The surface this binder covered on its target, FMN reductase [NAD(P)H], took in helical segments, neighbouring strands and a few loop residues, with acidic and basic side chains set around a tryptophan. The binder was a 70-residue minibinder that faced it mainly with its own strands. Every structure and binding outcome here was predicted by computation, and none was measured.

Target sequence: MLHKVAIIMGSTRPNNICTHIAKWVKQTIESSNKIELSIINLADWNLPFLDEPGIAAVHPYEQEHTKAWSQRILSEDGFIFITPQYNWGYPAPLKNAIDYLYKEWNDKNAIIITYGGHGGNKVAGQLKQVLEGGCKMKIMDKMPGITLSHELIKDQIRTDLDKHFQPYTQDIQQAAEQLIAALNTK

Starting binder: DYEEFEYQVSETIVAVIQYKAESNGFVNAFIKEVTEEGTSILQGMARKGLTLEEAKKLALKKIKEFIADQ

In silico complex, binder last:
Amino acid sequence: MLHKVAIIMGSTRPNNICTHIAKWVKQTIESSNKIELSIINLADWNLPFLDEPGIAAVHPYEQEHTKAWSQRILSEDGFIFITPQYNWGYPAPLKNAIDYLYKEWNDKNAIIITYGGHGGNKVAGQLKQVLEGGCKMKIMDKMPGITLSHELIKDQIRTDLDKHFQPYTQDIQQAAEQLIAALNTK
Amino acid sequence: DYEEFEYQVSETIVAVIQYKAESNGFVNAFIKEVTEEGTSILQGMARKGLTLEEAKKLALKKIKEFIADQ
């Protein structure tokens, strides 16, 4: 049975590059036939600002959207977080989605992939601290950072994106091998 | 407590819509792959505040998008 892994896109902005990176990552990793990837767009889950009255670690969920989100996360063996760097951090929708749950994240293996003008160098460590320290996840040592050219960020050019991502293929494959190895030891 | 609707997309791929009118028109919809090895979730979404007809239309739109991405 193939391991089931979800790519969680950290950006919900219209015309975001995150969707293109996620599709490219899925294509790149699935070519090995070792894991099955699905892509989660947080906009599809319409999580309001956290509205659970209880503490996720100890109280039953009350909201239907929380229960649905919990079931979706529980259906996966591992995760790949793909996030831009917004103001040295990750986007608010991603934090909100993380904060809705607790034990669903525990002991789950994950990759962090960041992107931005400097490869997401500030956000990578920040998200790792949240996921490892707060959520008790196991984050792979290889944390690819995709540096976006000025044309992609400032001029918002969206042609030939796969060619722009291609130099990072080995970084992505190395992270995937770490994830697959970690999933196999369970 | 859900009204559940299934749509066969292909031999192994099924779209499922679960709708709960009494929970403010809550819809949980997903596309799953069912093989002899098990079940995987390929896509999903959740919404509230929808009528049943609105929920079906939204879910069908997501199914069309999934098919186009294959």

At the start, the binder's fourth strand ran from target Lys4 and Glu36 to target Asp44, where binder Ala46 made a main-chain hydrogen bond. On the third strand, binder Phe26 rested against target Glu64, His65 and Ala68. Binder Lys20 and Lys62 formed salt bridges with target Glu64 and Asp44, respectively. Each mutant was built from the current lead, initially this design.

The first mutant, with phenylalanine in place of Leu42, arginine in place of Met45 and tyrosine in place of Lys48, was predicted to bind far less avidly than the current lead. All three sat on the fourth strand. Met45 had leaned on target Asp44, while Leu42 only grazed target Glu36, Ser38 and Ile39, and Lys48 grazed target His65. The mutant could not be placed reliably, and no single replacement could be blamed.

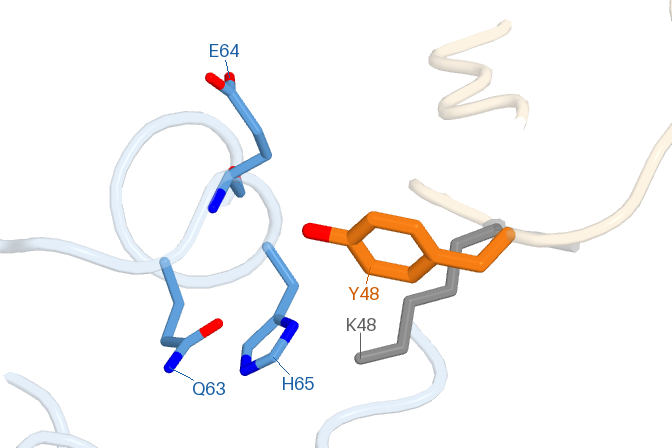
Tyrosine in place of Lys48, laid onto the earlier pose near target Gln63, Glu64 and His65, with the old side chain gray, the new one orange and target residues blue. The close-ups each come from a single predicted structure, whose polar contacts are dashed; the text goes by what most predictions agree on, which may be fewer bonds.

Tyrosine in place of Ser23, glycine in place of Phe26 and arginine in place of Ser40 together lowered predicted affinity sharply. Ser23, in a loop, had brushed target Glu64, and Ser40, on the fourth strand, had lain against target Lys4 and hydrogen bonded to target Glu36. No dependable pose emerged. Losing the Phe26 ring or bringing a positive charge near Lys4 could each have hurt.

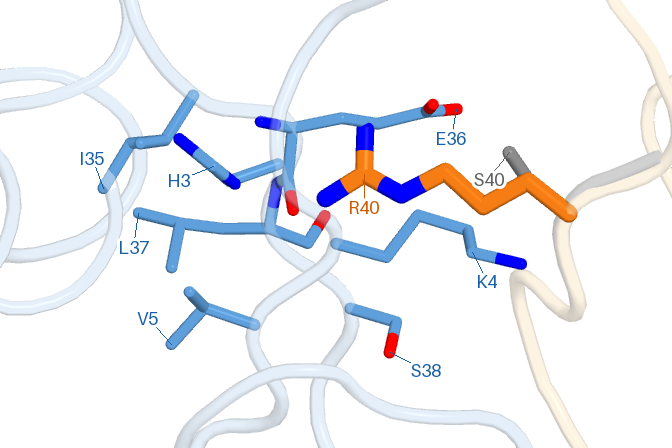
Arginine in place of Ser40, laid onto the earlier pose near target Lys4, Glu36 and Ser38.

The predicted effect of glutamine in place of Phe26, arginine in place of Glu33 and leucine in place of Lys48 was much weaker binding. Glu33, on the third strand, had sat near the like charge of target Glu36, and Lys48 had hardly engaged the target. Removal of the Phe26 ring was again a plausible cause, though it was not isolated and the modelled complex was too uncertain to read.

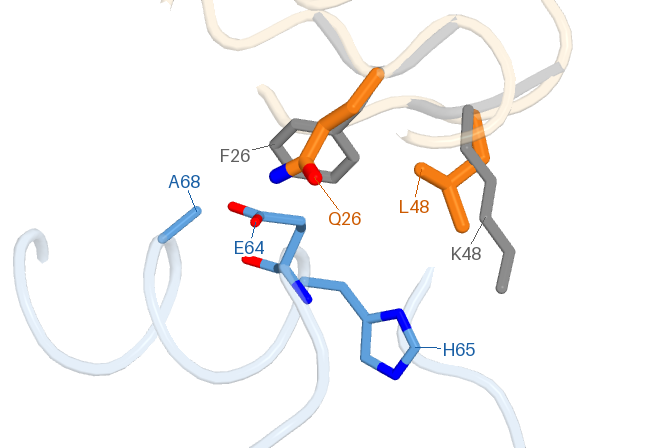
Glutamine in place of Phe26 and leucine in place of Lys48, laid onto the earlier pose beside target Glu64, His65 and Ala68.

With valine in place of Glu37, the binder was expected to bind less strongly. This loop glutamate had only skimmed target Met1 and Leu2, and the mutant had no trustworthy pose, so contacts explained little. Valine branches close to the backbone and may have suited the loop's shape poorly.

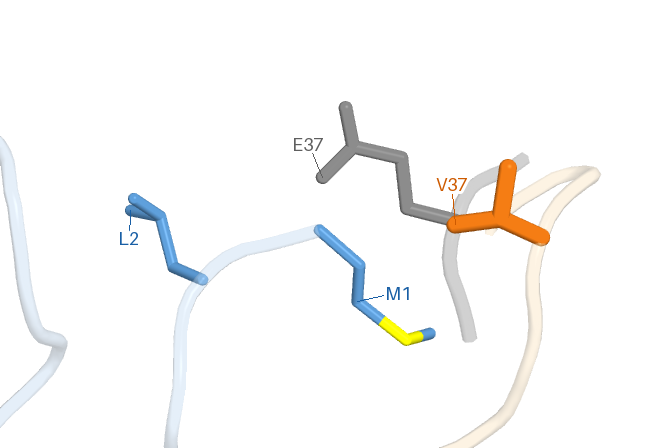
Valine in place of Glu37, with target Met1 and Leu2.

The mutant with histidine in place of Leu42 was predicted to bind much less avidly than the current lead. Leucine's glancing contacts around target Ser38 seemed too light to account for that, and no clear binding mode remained. Perhaps the polar ring disturbed nonpolar packing that held the fourth strand in position.

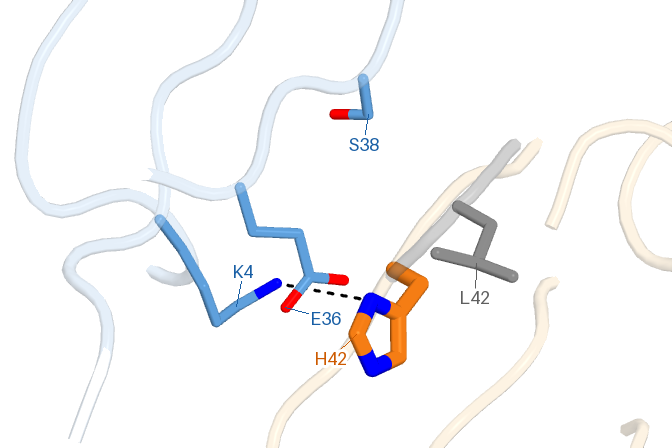
Histidine in place of Leu42, with target Lys4, Glu36 and Ser38.

Leucine in place of Ala29, aspartate in place of Gln43 and serine in place of Ala46 together raised predicted affinity. Leu29, on the third strand, just reached target Trp45. Ser46 kept the main-chain bond to target Asp44 and traded alanine's packing against Trp45 for a hydrogen bond to that residue's backbone. Binder Phe30 also settled against target Trp45, Gln71 and Arg72. Position 43 on the fourth strand, previously in faint contact with Asp44, now put a like charge beside it, so the set presumably gained despite some repulsion. All three replacements were carried forward.

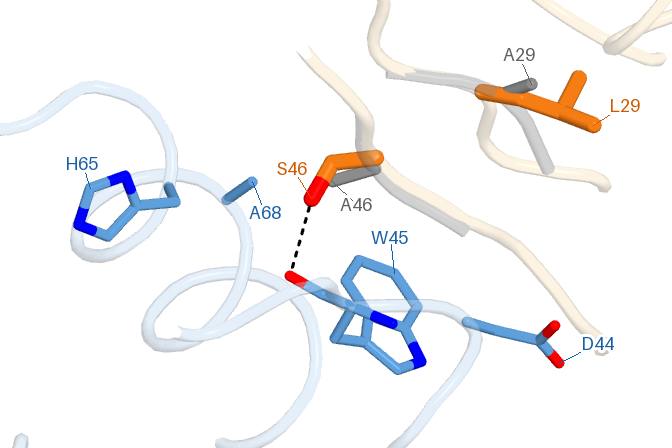
Serine in place of Ala46 and leucine in place of Ala29, with target Asp44, Trp45, His65 and Ala68.

The expected effect of leucine in place of Met45 was that binding got neither appreciably stronger nor weaker. Leucine lay against target Asp44 as methionine had, suggesting that the contact did not depend on sulfur. The current lead kept methionine.

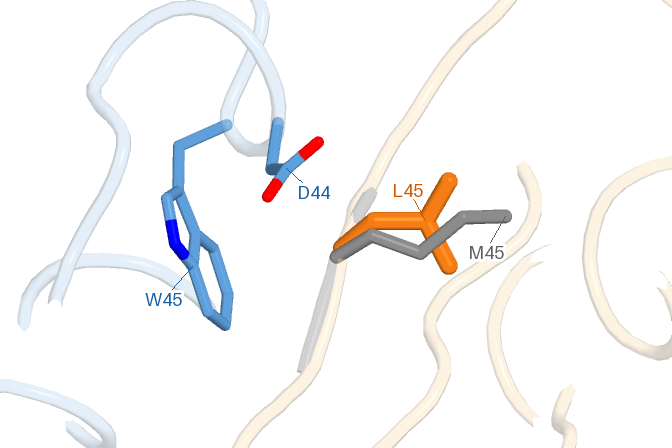
Leucine in place of Met45, with target Asp44 and Trp45.

Given glutamine in place of Phe30, asparagine in place of Gly38 and threonine in place of Lys62, the binder was expected to bind far less strongly. This removed the third-strand ring that covered target Trp45, Gln71 and Arg72, along with the helix lysine that paired with target Asp44. Gly38, on the fourth strand, had made no consistent contact but may have supplied backbone freedom. The mutant found no convincing pose, and any of these changes could have contributed.

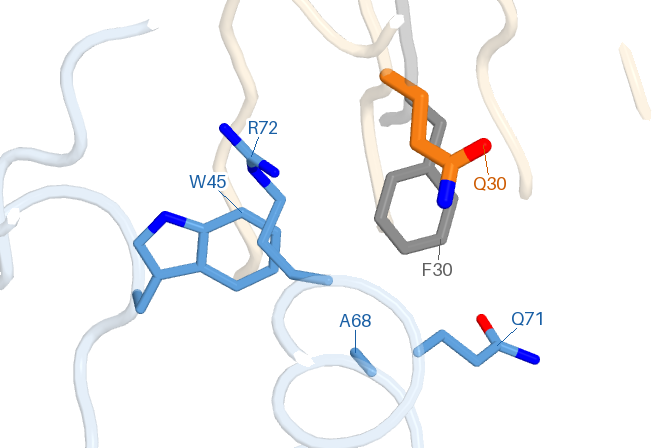
Glutamine in place of Phe30, with target Trp45, Ala68, Gln71 and Arg72.

The mutant with phenylalanine in place of Asp43 was predicted to bind more avidly than the current lead. A carboxylate beside target Asp44 gave way to a neutral ring lying against it, which probably relieved repulsion and buried more surface. The binder also shifted: its Tyr2 and Gln18 met target Glu64, its Phe26 left Glu64 and reached target Pro48, its Lys20 lost the salt bridge, and its Phe30 left target Trp45. Phe43 was carried forward.

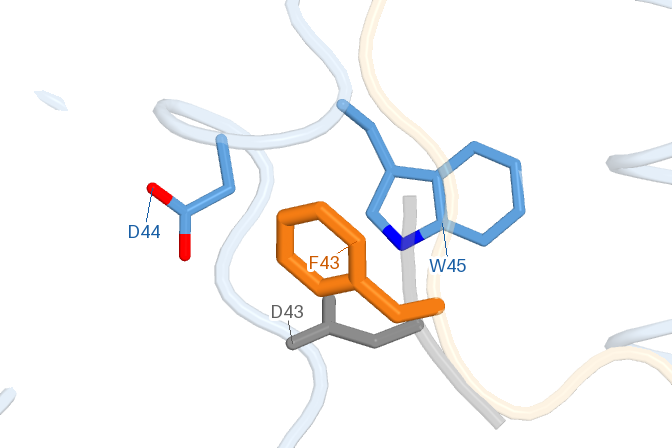
Phenylalanine in place of Asp43 near target Asp44 and Trp45, with the old binder laid onto the new pose.

Isoleucine in place of Met45 lowered predicted affinity greatly. Methionine had rested on target Asp44, whereas the mutant could not be positioned with confidence. Since leucine had been tolerated, albeit before Phe43 arrived, shape seemed a likelier cause than hydrophobicity. Isoleucine's branch next to the backbone may have crowded this part of the interface.

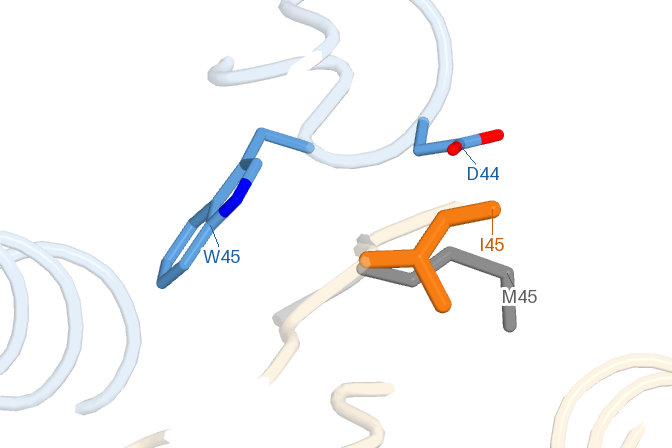
Isoleucine in place of Met45, laid onto the earlier pose beside target Asp44 and Trp45.

The predicted effect of arginine in place of Glu33, this time alone, was stronger binding. Glu33 had no persistent target contact in the current lead, but the long, positive arginine formed a salt bridge with target Glu36. The pose shifted again around target Glu64: binder Lys20 and Phe26 regained their contacts with it, binder Tyr2 switched from packing to a hydrogen bond, and binder Gln18 let go. Phe26 also left target Pro48. Arg33 was carried forward. Its earlier poor showing therefore probably reflected the accompanying replacements at positions 26 and 48, or the different background.

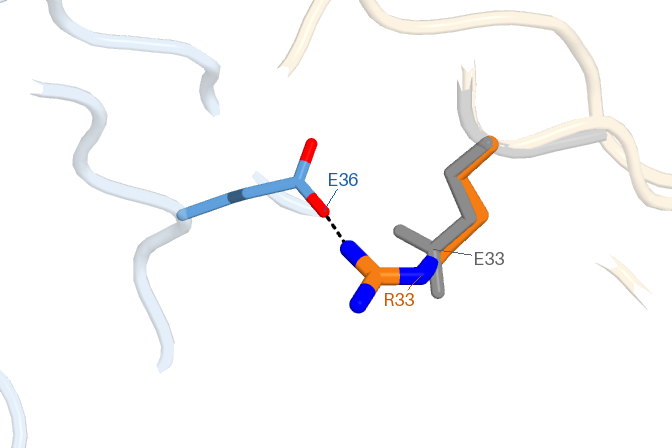
Arginine in place of Glu33 near target Glu36, with the old binder laid onto the new pose.

With alanine in place of Ser46, the binder was expected to bind about as strongly as before. This reversion exchanged the hydrogen bond to the backbone of target Trp45 for packing against that residue, while the main-chain bond to target Asp44 persisted. Either small residue seemed adequate, which cast doubt on serine as the source of the earlier three-replacement gain. Ser46 stayed.

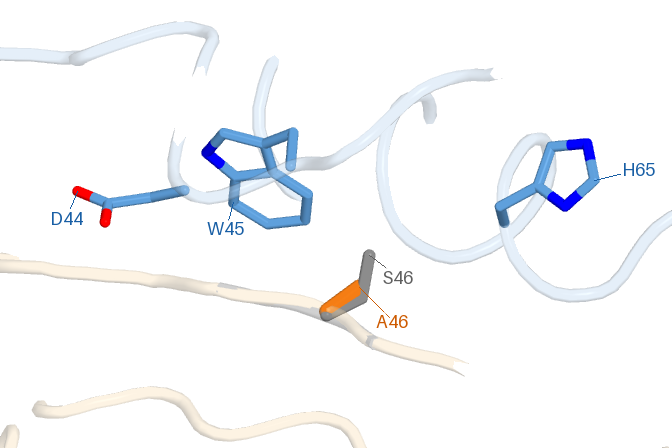
Alanine in place of Ser46, with target Asp44, Trp45 and His65.

The mutant with alanine in place of Asn28 was predicted to bind much as the current lead did. On the third strand, asparagine had only brushed target Trp45 and Ala68, and alanine still brushed Ala68. Binder Phe30 gained contact with Ala68, while binder Arg47 lost a hydrogen bond to the backbone of target Ala43. The amide apparently added little, and the replacement was not kept.

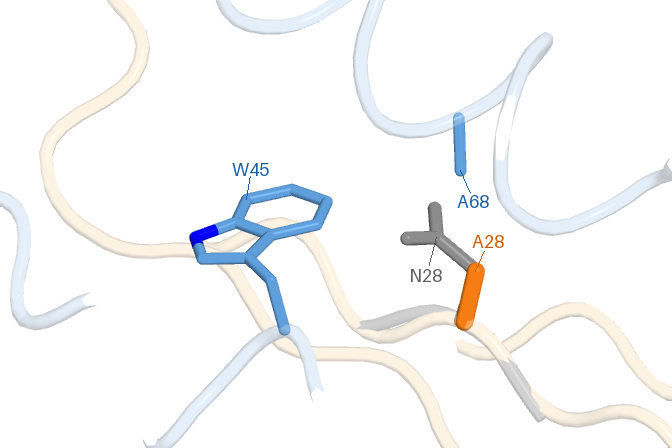
Alanine in place of Asn28, with target Trp45 and Ala68.

Valine in place of Ile41, aspartate in place of Gly44 and tyrosine in place of Met45 together cut predicted affinity severely. Along the fourth strand, Ile41 had nestled against target Arg72 and Ser75, the Gly44 backbone had hydrogen bonded to target Trp45, and Met45 had covered target Asp44. No reliable pose was left to inspect. Shorter reach at 41, a new acid at 44 and a bulky ring at 45 were all possible causes.

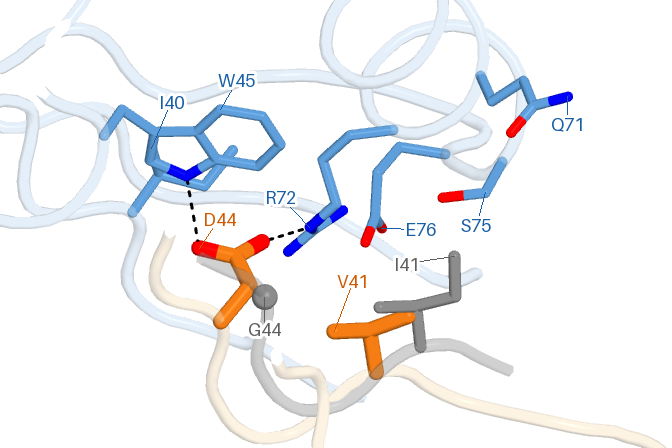
Valine in place of Ile41 and aspartate in place of Gly44, with target Trp45, Gln71, Arg72 and Ser75.

The computed effect of leucine in place of Phe26, lysine in place of Arg33 and arginine in place of Ser46 was far weaker binding. Leu26 did not maintain the ring's contacts with target Glu64 and His65, and Lys33, despite its charge, did not hold target Glu36. Arg46 kept the main-chain bond to target Asp44, hydrogen bonded with target Asn46 and lay against target Pro48 and His65. In the shifted pose, binder Phe30 moved off target Trp45 and onto Ala68, and binder Ile41 reached target Trp45 and Gln71, but binder Tyr2 and Lys20 lost their bonds to Glu64. The new contacts apparently could not make up for those lost.

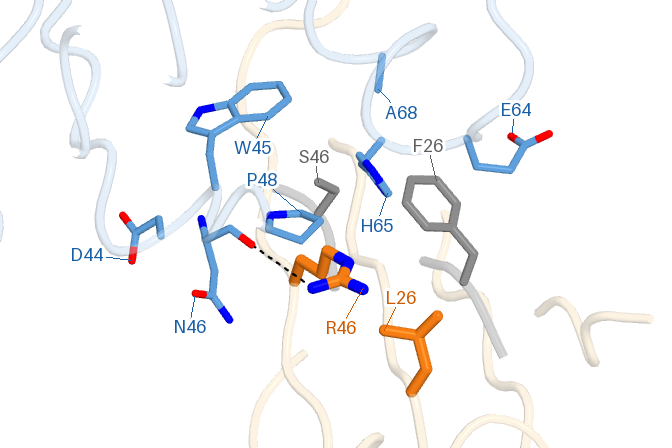
Arginine in place of Ser46 and leucine in place of Phe26, with target Asp44, Asn46, Pro48, Glu64 and His65.

With serine in place of Glu37, the binder was expected to bind roughly as strongly as the current lead. Glutamate had by now come to rest on target Met1, and serine gave up that contact at no evident cost. The earlier loss with valine thus seemed more a matter of its shape or hydrophobicity than of the missing charge, although the backgrounds differed. Glu37 stayed.

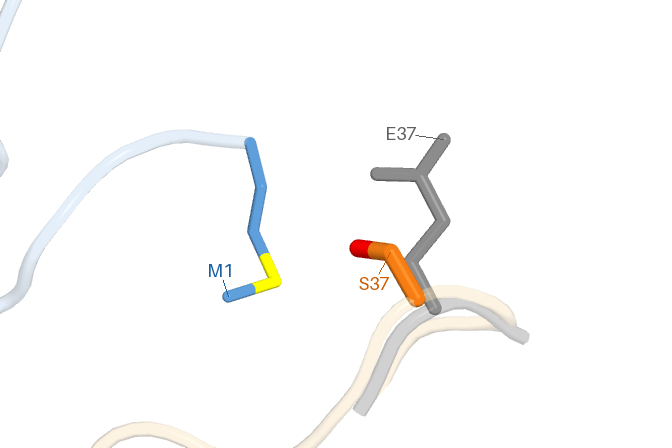
Serine in place of Glu37, with target Met1.

The best design overall carried leucine in place of Ala29, arginine in place of Glu33, phenylalanine in place of Gln43 and serine in place of Ala46. It was predicted to bind far better than the start, with a confidently modelled interface.

Final binder: DYEEFEYQVSETIVAVIQYKAESNGFVNLFIKRVTEEGTSILFGMSRKGLTLEEAKKLALKKIKEFIADQ

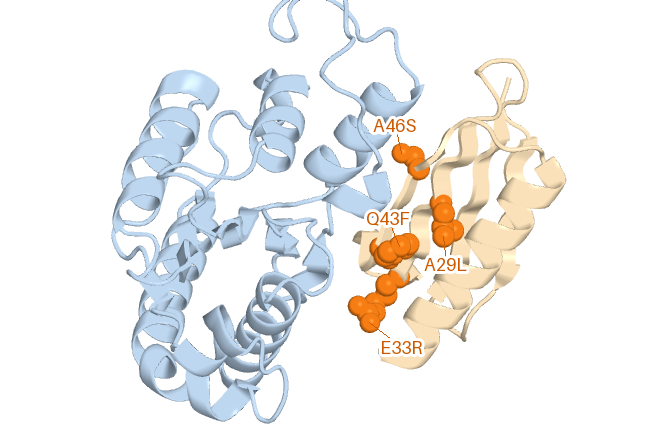
The whole final complex, with the target pale blue, the binder pale orange and the side chains that differ from the start as orange spheres.

Taken together, the predictions favored a fourth strand fitted closely against target Asp44 and Trp45. On the binder, that meant phenylalanine over aspartate at 43, methionine or leucine at 45, and serine or alanine at 46, whose backbone bonded to Asp44. They also favored complementary charges, most clearly binder Arg33 opposite target Glu36, with binder Lys20 and Lys62 facing target Glu64 and Asp44. The favored design kept rings at binder positions 26 and 30 against the target helices, along with Ile41 and Gly44, though these were only replaced in combinations. Binder positions 28 and 37 accepted alanine and serine, respectively. The predictions argued against isoleucine at 45, histidine at 42 and valine at 37, and against every combination that removed the ring of Phe26 or Phe30.